Designing a minibinder for a bacterial pyridoxamine 5'-phosphate oxidase family protein

The surface that the binder covers spans a helix, several strands and the neighbouring loops of its target, a bacterial pyridoxamine 5'-phosphate oxidase family protein. All structures and outcomes described here are computed, and none is measured.

Target sequence: MAAARNDPKLGLGNGRKHRDGDRHRKELVAVAMHDCVLITIDENGMPRARPVGIGEPTEDWSLWIATKRGSRKTRQIMANPKAALHFGFDDIANGHKNSFYASLTGVASVHTDGPNIAAHGPEEKYRSAWDDYPNDLALIRFRPQRMEVMGKGVKPSDSLWQPQGVVLPRKG

Starting binder, 77 residues: MSDKEELQNRAFYQIIDIILGISPDDLKKNYVKEYDAELDGKTYHVIETLDAETSTITLKIINEKGKSIETSFRIEK

Backbone model:
Amino acid sequence: MAAARNDPKLGLGNGRKHRDGDRHRKELVAVAMHDCVLITIDENGMPRARPVGIGEPTEDWSLWIATKRGSRKTRQIMANPKAALHFGFDDIANGHKNSFYASLTGVASVHTDGPNIAAHGPEEKYRSAWDDYPNDLALIRFRPQRMEVMGKGVKPSDSLWQPQGVVLPRKG
Amino acid sequence: MSDKEELQNRAFYQIIDIILGISPDDLKKNYVKEYDAELDGKTYHVIETLDAETSTITLKIINEKGKSIETSFRIEK
Repeated sequence: MAAARNDPKLGLGNGRKHRDGDRHRKELVAVAMHDCVLITIDENGMPRARPVGIGEPTEDWSLWIATKRGSRKTRQIMANPKAALHFGFDDIANGHKNSFYASLTGVASVHTDGPNIAAHGPEEKYRSAWDDYPNDLALIRFRPQRMEVMGKGVKPSDSLWQPQGVVLPRKG
Repeated sequence: MSDKEELQNRAFYQIIDIILGISPDDLKKNYVKEYDAELDGKTYHVIETLDAETSTITLKIINEKGKSIETSFRIEK
């Protein structure tokens, strides 16, 4: 039992009062994650970027991306698993009050097996993007290792755009 | 969604939210914060512990069924 959670003596109501803004920022993060950029390394060592859609994080923080089998991004990942994801929300209209940006670096892998497709493939309503689903589908599994976050209120600087780095737990 | 996946999803958002609100002064002294957080109409109880020597935050997140996950992340200087 978490006896402390709903105990009036712990002052949890005061903590909630101090977190009035939390809900709006979390909603913006969720929205931003649906419109992100995947960065891979090409055969010449050059970064390549393109928009991708990602789902909610799954076990070990994995982010899954549905794409075409044999696509350039999948070939690049198979040759070099280093990758990055970047997402954020640009709140110019309000003087960047709610702006934030997150860059994830880590490793990616390509999956075309039935079990992963069944578990992590796109919802049925999106499958018309594949002419021969699931035979032309590939899944990219991105496993983040490190995150950088920028935004209004992110320290160490009152300057808006200095990132804060975070090392994420590693799993085998 | 399994309880493990649900809790990992909530933890992912909590990490970002903490980073967006944490100050350098917060990182100078050990602390334990305990609060409720919401996602998709569900309430989670969060215990956030900072080890200031290592700049490591440990989160324990508990769903309405009493299932929990514990994870940690290190804030770089």

The binder meets this surface mainly with its first helix and fourth strand. Each step edits the working design, meaning the best binder so far, and is judged against it. Residues belong to the binder unless identified as the target's.

Step 1. What does Asn9→Leu/Leu20→Arg do in the first helix?

Prediction: Binding is expected to stay about the same, so the working design stands. Leu9 rests against target Glu56, as asparagine does. Arg20 keeps target Phe100 but trades target Arg25 and Val149 for contact and a backbone hydrogen bond with target Val154, which may offset the loss.

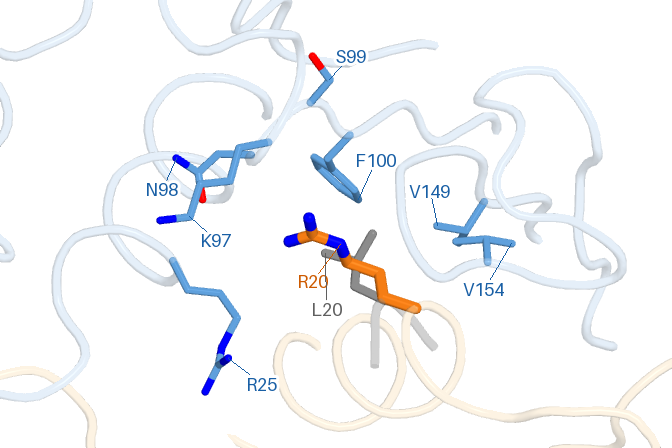
Leu20→Arg near target Arg25, Phe100, Val149 and Val154, with the old side chain gray, the new one orange and target residues blue. In every panel, a dashed line is a polar contact in that particular model; the text goes by what most predictions agree on, which may be fewer bonds.

Step 2. How does Tyr13→Glu/Leu20→Ile fare?

Prediction: The pair is expected neither to help nor to hurt, and is dropped. Tyr13 covers target Val29, Ala30 and Met33 and hydrogen-bonds to target Glu56, whereas glutamate only grazes the target helix. Ile20 exchanges target Phe100 for Val154. The binder shifts, and a new salt bridge from Asp17 to target Arg25 may compensate.

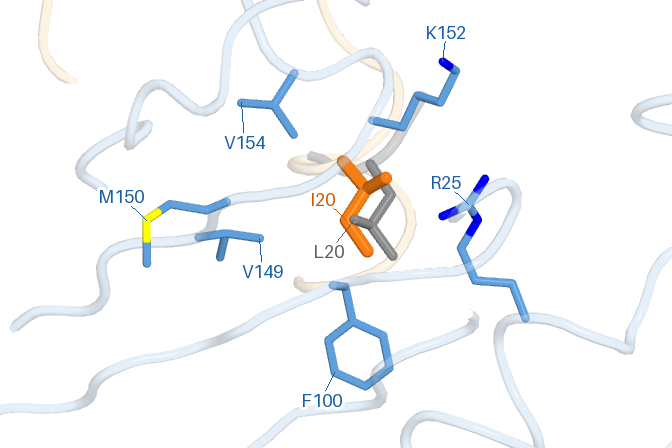
Leu20→Ile among target Arg25, Phe100, Val149 and Val154.

Step 3. What about Glu34→Ile/His45→Asp, in the first and second strands?

Prediction: Modelled binding is essentially unchanged, and neither edit is kept. These positions make no lasting contact with the target before or after, which probably explains the indifference.

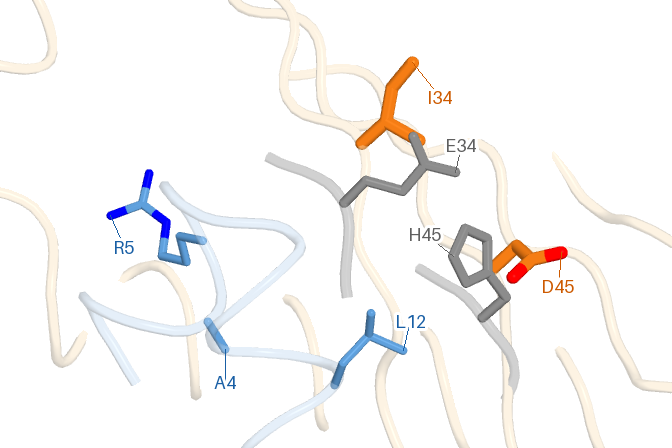
Glu34→Ile/His45→Asp with target Ala4, Arg5 and Leu12.

Step 4. What follows from Leu20→Val/Glu48→Tyr?

Prediction: The complex is predicted to be about as stable, so the working design stays. Val20 keeps target Arg25 and meets target Val154 in place of Phe100 and Val149, while position 48, in the second strand, stays out of the interface. Position 20 seems to accept several side chains.

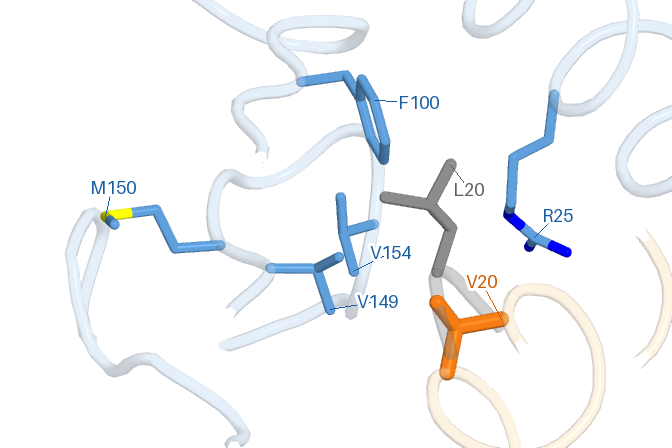
Leu20→Val beside target Arg25, Phe100, Val149 and Val154.

Step 5. What is the effect of Ile19→Ala/Asp36→Asn?

Prediction: This pair is predicted to boost binding greatly and enters the working design. Ile19 lies against target Val149, Gln164 and Val166, of which alanine retains only Val149. Meanwhile Ile15 gains target Met147 and Leu168, and Gln8 gains a backbone hydrogen bond to target Trp61. A small, helix-friendly residue may let the helix settle better onto the target strands. Position 36 has no stable contact, but neither edit is tested alone.

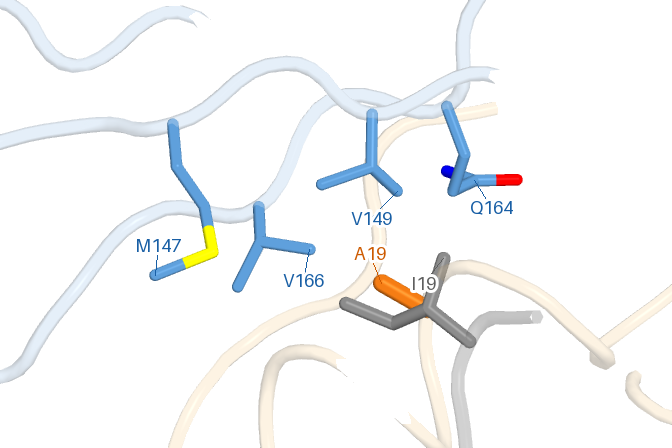
Ile19→Ala facing target Met147, Val149, Gln164 and Val166.

Step 6. How does the complex respond to Asn9→Arg/Glu76→Arg?

Prediction: The edits are predicted to destabilize it severely and are discarded. The binder can no longer be placed reliably. Asn9 has little contact to lose, but Glu76, just past the fourth strand, forms a salt bridge with target Arg146. Arginine there would plausibly turn attraction into repulsion.

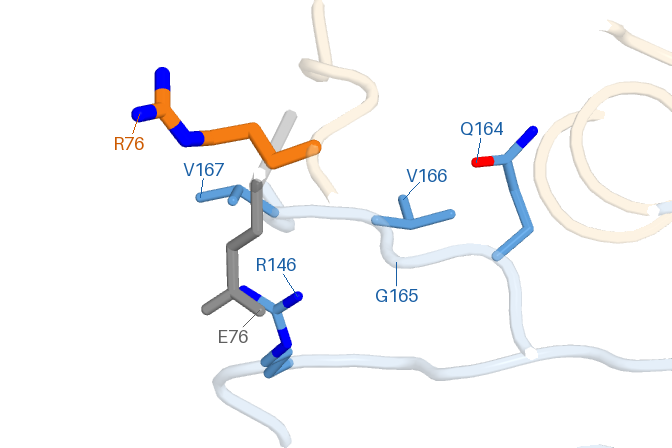
Glu76→Arg with target Arg146 and Gln164 through Val167.

Step 7. What does Tyr13→Glu/Arg74→Leu do?

Prediction: Expected binding holds level, and the edits are left behind. Glu13 retains only target Val29 from the tyrosine's broad footprint, and the contacts do not explain why this costs so little. Leu74 preserves both packing and the backbone hydrogen bond with target Val167, a bond that needs no particular side chain.

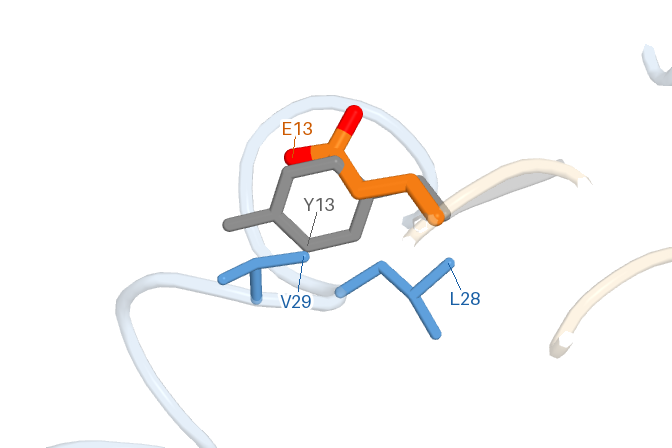
Tyr13→Glu near target Leu28 and Val29, with the old binder overlaid on the new pose.

Step 8. What comes of Asn36→Leu/Glu76→Asp?

Prediction: The pair is expected to hurt and is not kept. Leu36 gains contact with target Arg16 and Lys17. Asp76 holds the salt bridge to target Arg146 but loses packing against target Gly165 and a backbone hydrogen bond to target Gln164. The shorter acid may reach its partner only from a less favorable placement.

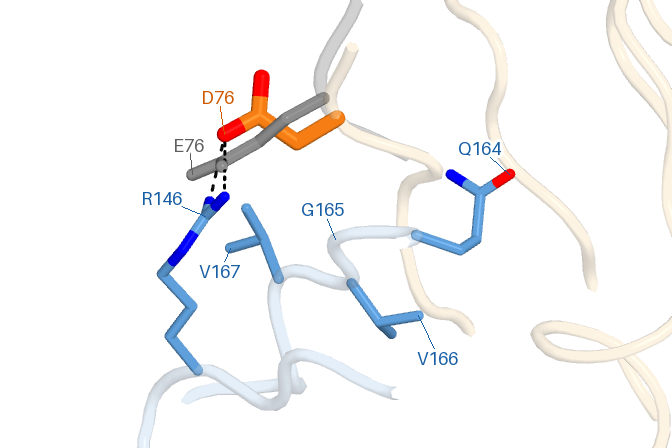
Glu76→Asp beside target Arg146, Gln164 and Gly165.

Step 9. How does Gln8→His/Ser72→Arg fare?

Prediction: No real change in binding is predicted, so the working design remains. His8 lies against target Glu59 and Trp61 without the hydrogen bonds that Gln8 makes, perhaps replacing them with ring packing. Position 72, in the fourth strand, only brushes target Pro169 either way.

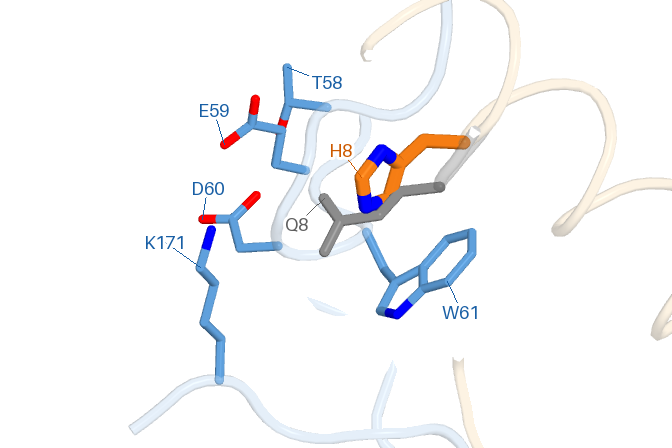
Gln8→His near target Thr58, Glu59 and Trp61.

Step 10. What about Glu5→Lys/Asn9→Leu, early in the first helix?

Prediction: The expected effect is neutral, and the pair is set aside. Lys5 gives up the glutamate's contacts with target Thr58 and Glu59, and Tyr13 loses its hydrogen bond to target Glu56. Leu9 sits more fully against target Glu56 and Pro57, possibly balancing those losses.

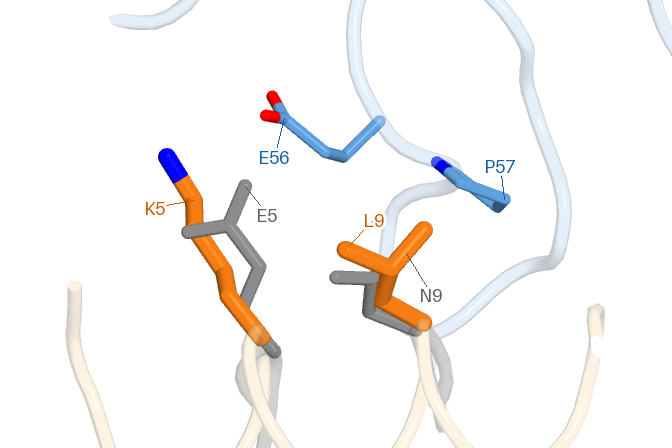
Glu5→Lys/Asn9→Leu near target Glu56 and Pro57, with the old binder overlaid on the new pose.

Step 11. What follows from Leu20→Ile/Glu76→Asn?

Prediction: These edits are predicted to diminish binding sharply and are dropped. Ile20 still reaches target Phe100 and Val149. Asn76 hydrogen-bonds to target Arg146 but, being uncharged, cannot form the salt bridge. Since Ile20 is tolerated in step 2, the missing charge is the likelier cause.

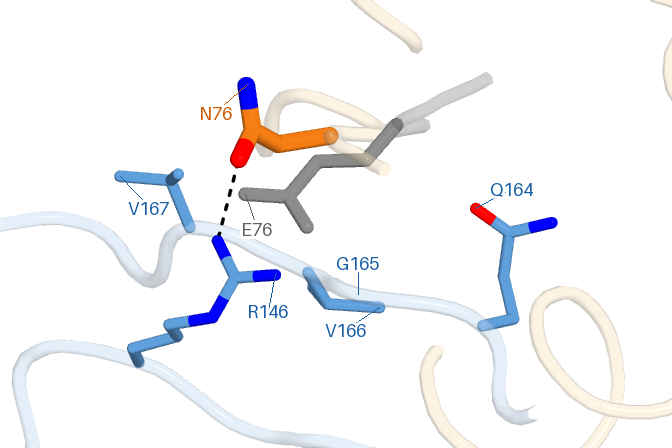
Glu76→Asn beside target Arg146, Gly165 and Val167.

Step 12. What is the effect of Phe12→Glu/Ile16→Val?

Prediction: The pair is predicted to destabilize the complex greatly and is rejected. No dependable bound arrangement emerges. In the working design, Phe12 nestles against target Met33, Pro57 and Trp61, and Ile16 against target Val29 and Met147. Burying a charge in this hydrophobic patch is probably costly, and valine may fill it less well.

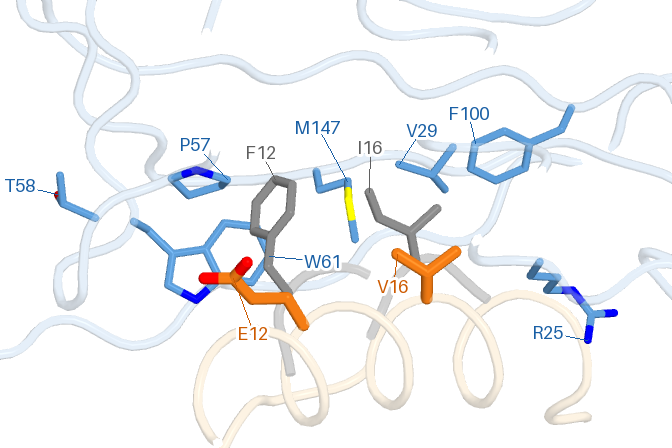
Phe12→Glu/Ile16→Val with target Val29, Pro57, Trp61 and Met147.

Step 13. What does Phe12→Tyr/Glu76→Asp do?

Prediction: The combination is expected to hurt badly, so it is not adopted. Both new residues keep the old partners, but the binder shifts, losing hydrogen bonds to target Trp61 and Glu56 and the contact between Ile15 and target Met147. An added hydroxyl and a shorter acid may together disturb the fit.

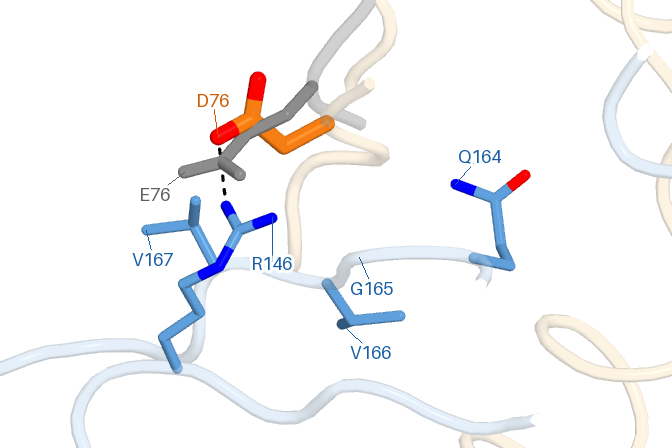
Glu76→Asp with target Arg146 and Gln164 through Val167.

Step 14. How does Asn9→Val/Ala19→Glu fare?

Prediction: This pair is predicted to diminish binding steeply and is discarded. The binder's placement becomes uncertain. Ala19 faces target Val149, where a longer, charged side chain probably fits poorly. Valine is also a weak helix former, so position 9 may share the blame.

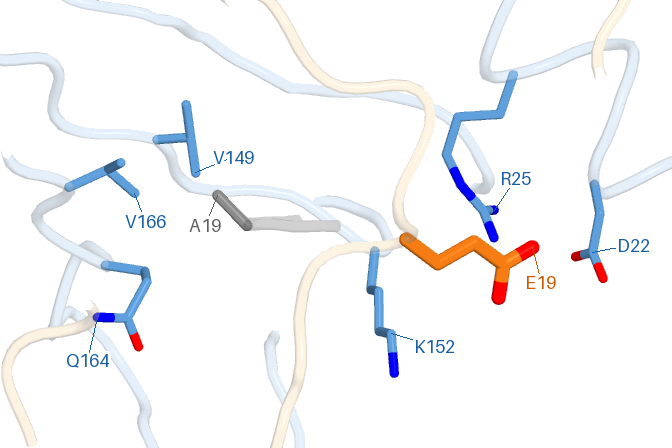
Ala19→Glu near target Val149, Gln164 and Val166, with the variant overlaid on the earlier design's pose.

Step 15. What comes of Ala11→Val/Phe12→Tyr?

Prediction: The edits are predicted to destabilize the complex and are left out. Val11 leans more fully on target Trp61 and Tyr12 adds target Met147, yet Ile15 loses that methionine and Gln8 loses its bond to target Trp61. Both variants carrying Tyr12 fall behind, suggesting that its hydroxyl suits this nonpolar site poorly.

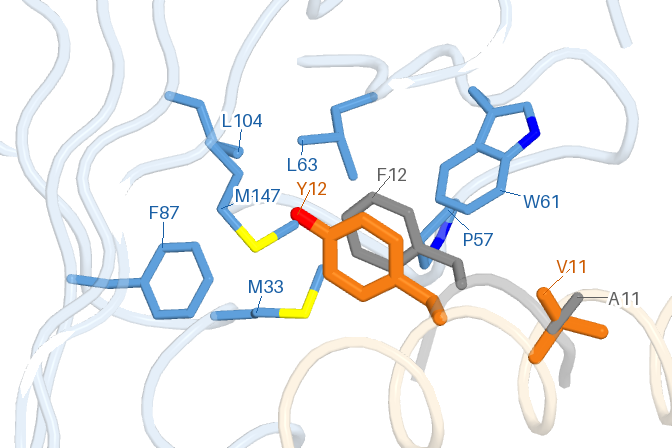
Ala11→Val/Phe12→Tyr among target Met33, Pro57, Trp61 and Met147.

Step 16. What about Glu5→Gln/Asp40→Arg?

Prediction: The pair is expected to help and joins the working design. Gln5 hydrogen-bonds to the backbone of target Pro57, replacing contacts with target Thr58 and Glu59. In a binder loop, Arg40 forms a salt bridge with target Glu56, where aspartate has no steady partner. Removing two negative charges plausibly suits this acidic target loop, though the edits' shares cannot be separated.

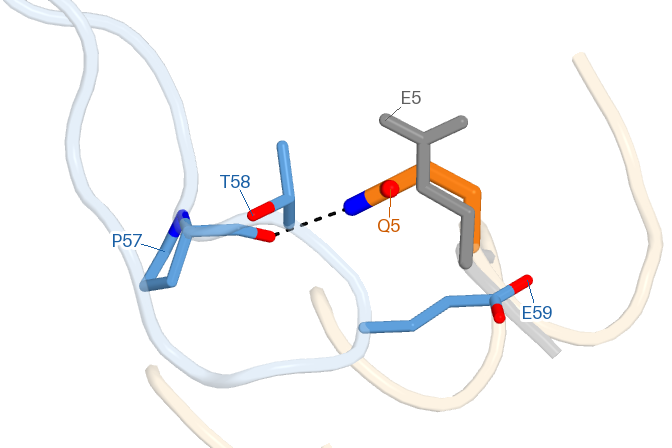
Glu5→Gln near target Pro57, Thr58 and Glu59, with the old binder overlaid on the new pose.

Step 17. What follows from Leu20→Pro/Ile75→Lys?

Prediction: These edits are predicted to diminish binding greatly and are dropped. Pro20 loses the leucine's contacts with target Arg25 and Met150. Lys75 gains a hydrogen bond to target Gln164, but Ile22 and Glu76 lose their hold on that residue, and Ala19 leaves target Val149. Proline lacks a backbone NH and may distort the end of the helix.

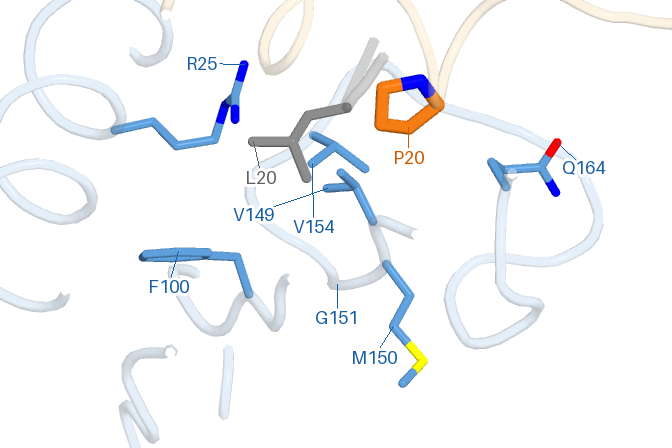
Leu20→Pro among target Arg25, Val149, Met150 and Gln164.

Step 18. What does Arg10→Leu/Ile15→Val do?

Prediction: The pair is predicted to stabilize the complex greatly and is carried forward. Arg10 holds a positive charge close to target Lys26, which Leu10 merely skims. Tyr13 now lies against that lysine, Gln14 hydrogen-bonds to it, and Glu38 reaches target Arg23. Val15 keeps target Trp61 and adds target Met147. Relief of repulsion and a closer fit may both contribute.

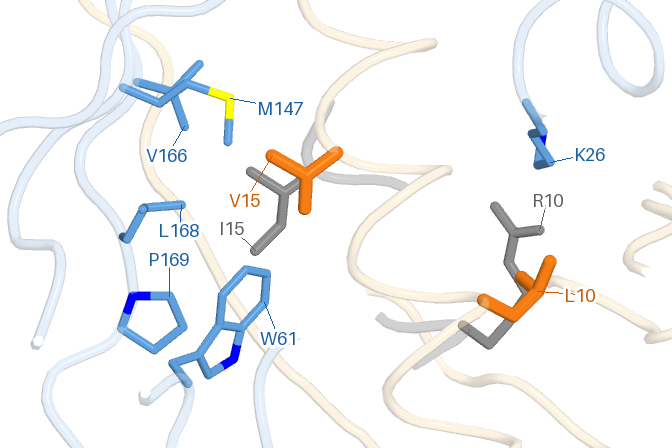
Arg10→Leu/Ile15→Val near target Lys26, Trp61 and Met147.

The best design overall carries Glu5→Gln/Arg10→Leu/Ile15→Val/Ile19→Ala/Asp36→Asn/Asp40→Arg. It is predicted to bind far better than the start, and its interface is modelled with confidence.

Final sequence: MSDKQELQNLAFYQVIDIALGISPDDLKKNYVKEYNAELRGKTYHVIETLDAETSTITLKIINEKGKSIETSFRIEK

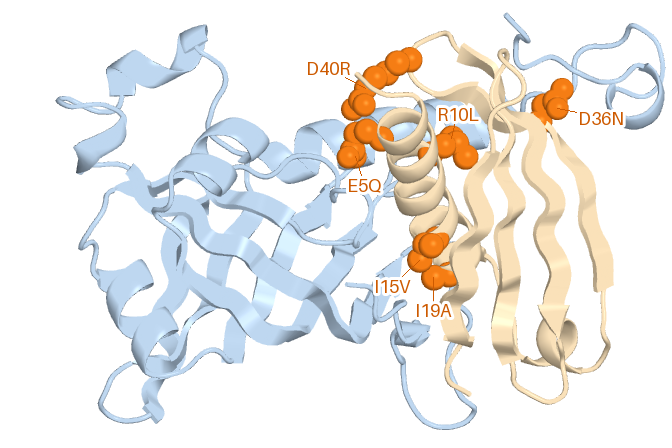
The whole final complex, with the target pale blue, the binder pale orange and side chains that differ from the start as orange spheres.

What does this target want from a binder? The predictions favor a helix with a closely fitted hydrophobic face: Phe12 against target Met33, Pro57 and Trp61, Val15 and Ile16 against target Met147, and a small alanine at position 19. Leu20 covers target Phe100 and Val149, although this position, like 8 and 13, tolerates some variety. In and just beyond the fourth strand, positions 74 and 76 pair backbone to backbone with target Val167 and Gly165, and glutamate at 76 appears to offer both the charge and the reach for target Arg146.

Around that core, the predictions favor complementary charges: Arg40 at target Glu56, Asp17 and Glu38 at target Lys26 and Arg23, and neutral residues at 5 and 10. As far as paired edits can show, they disfavor a positive charge beside target Lys26, a hydroxyl or acid at 12, bulk or an acid at 19, proline at 20, and shortening, neutralizing or reversing the acid at 76.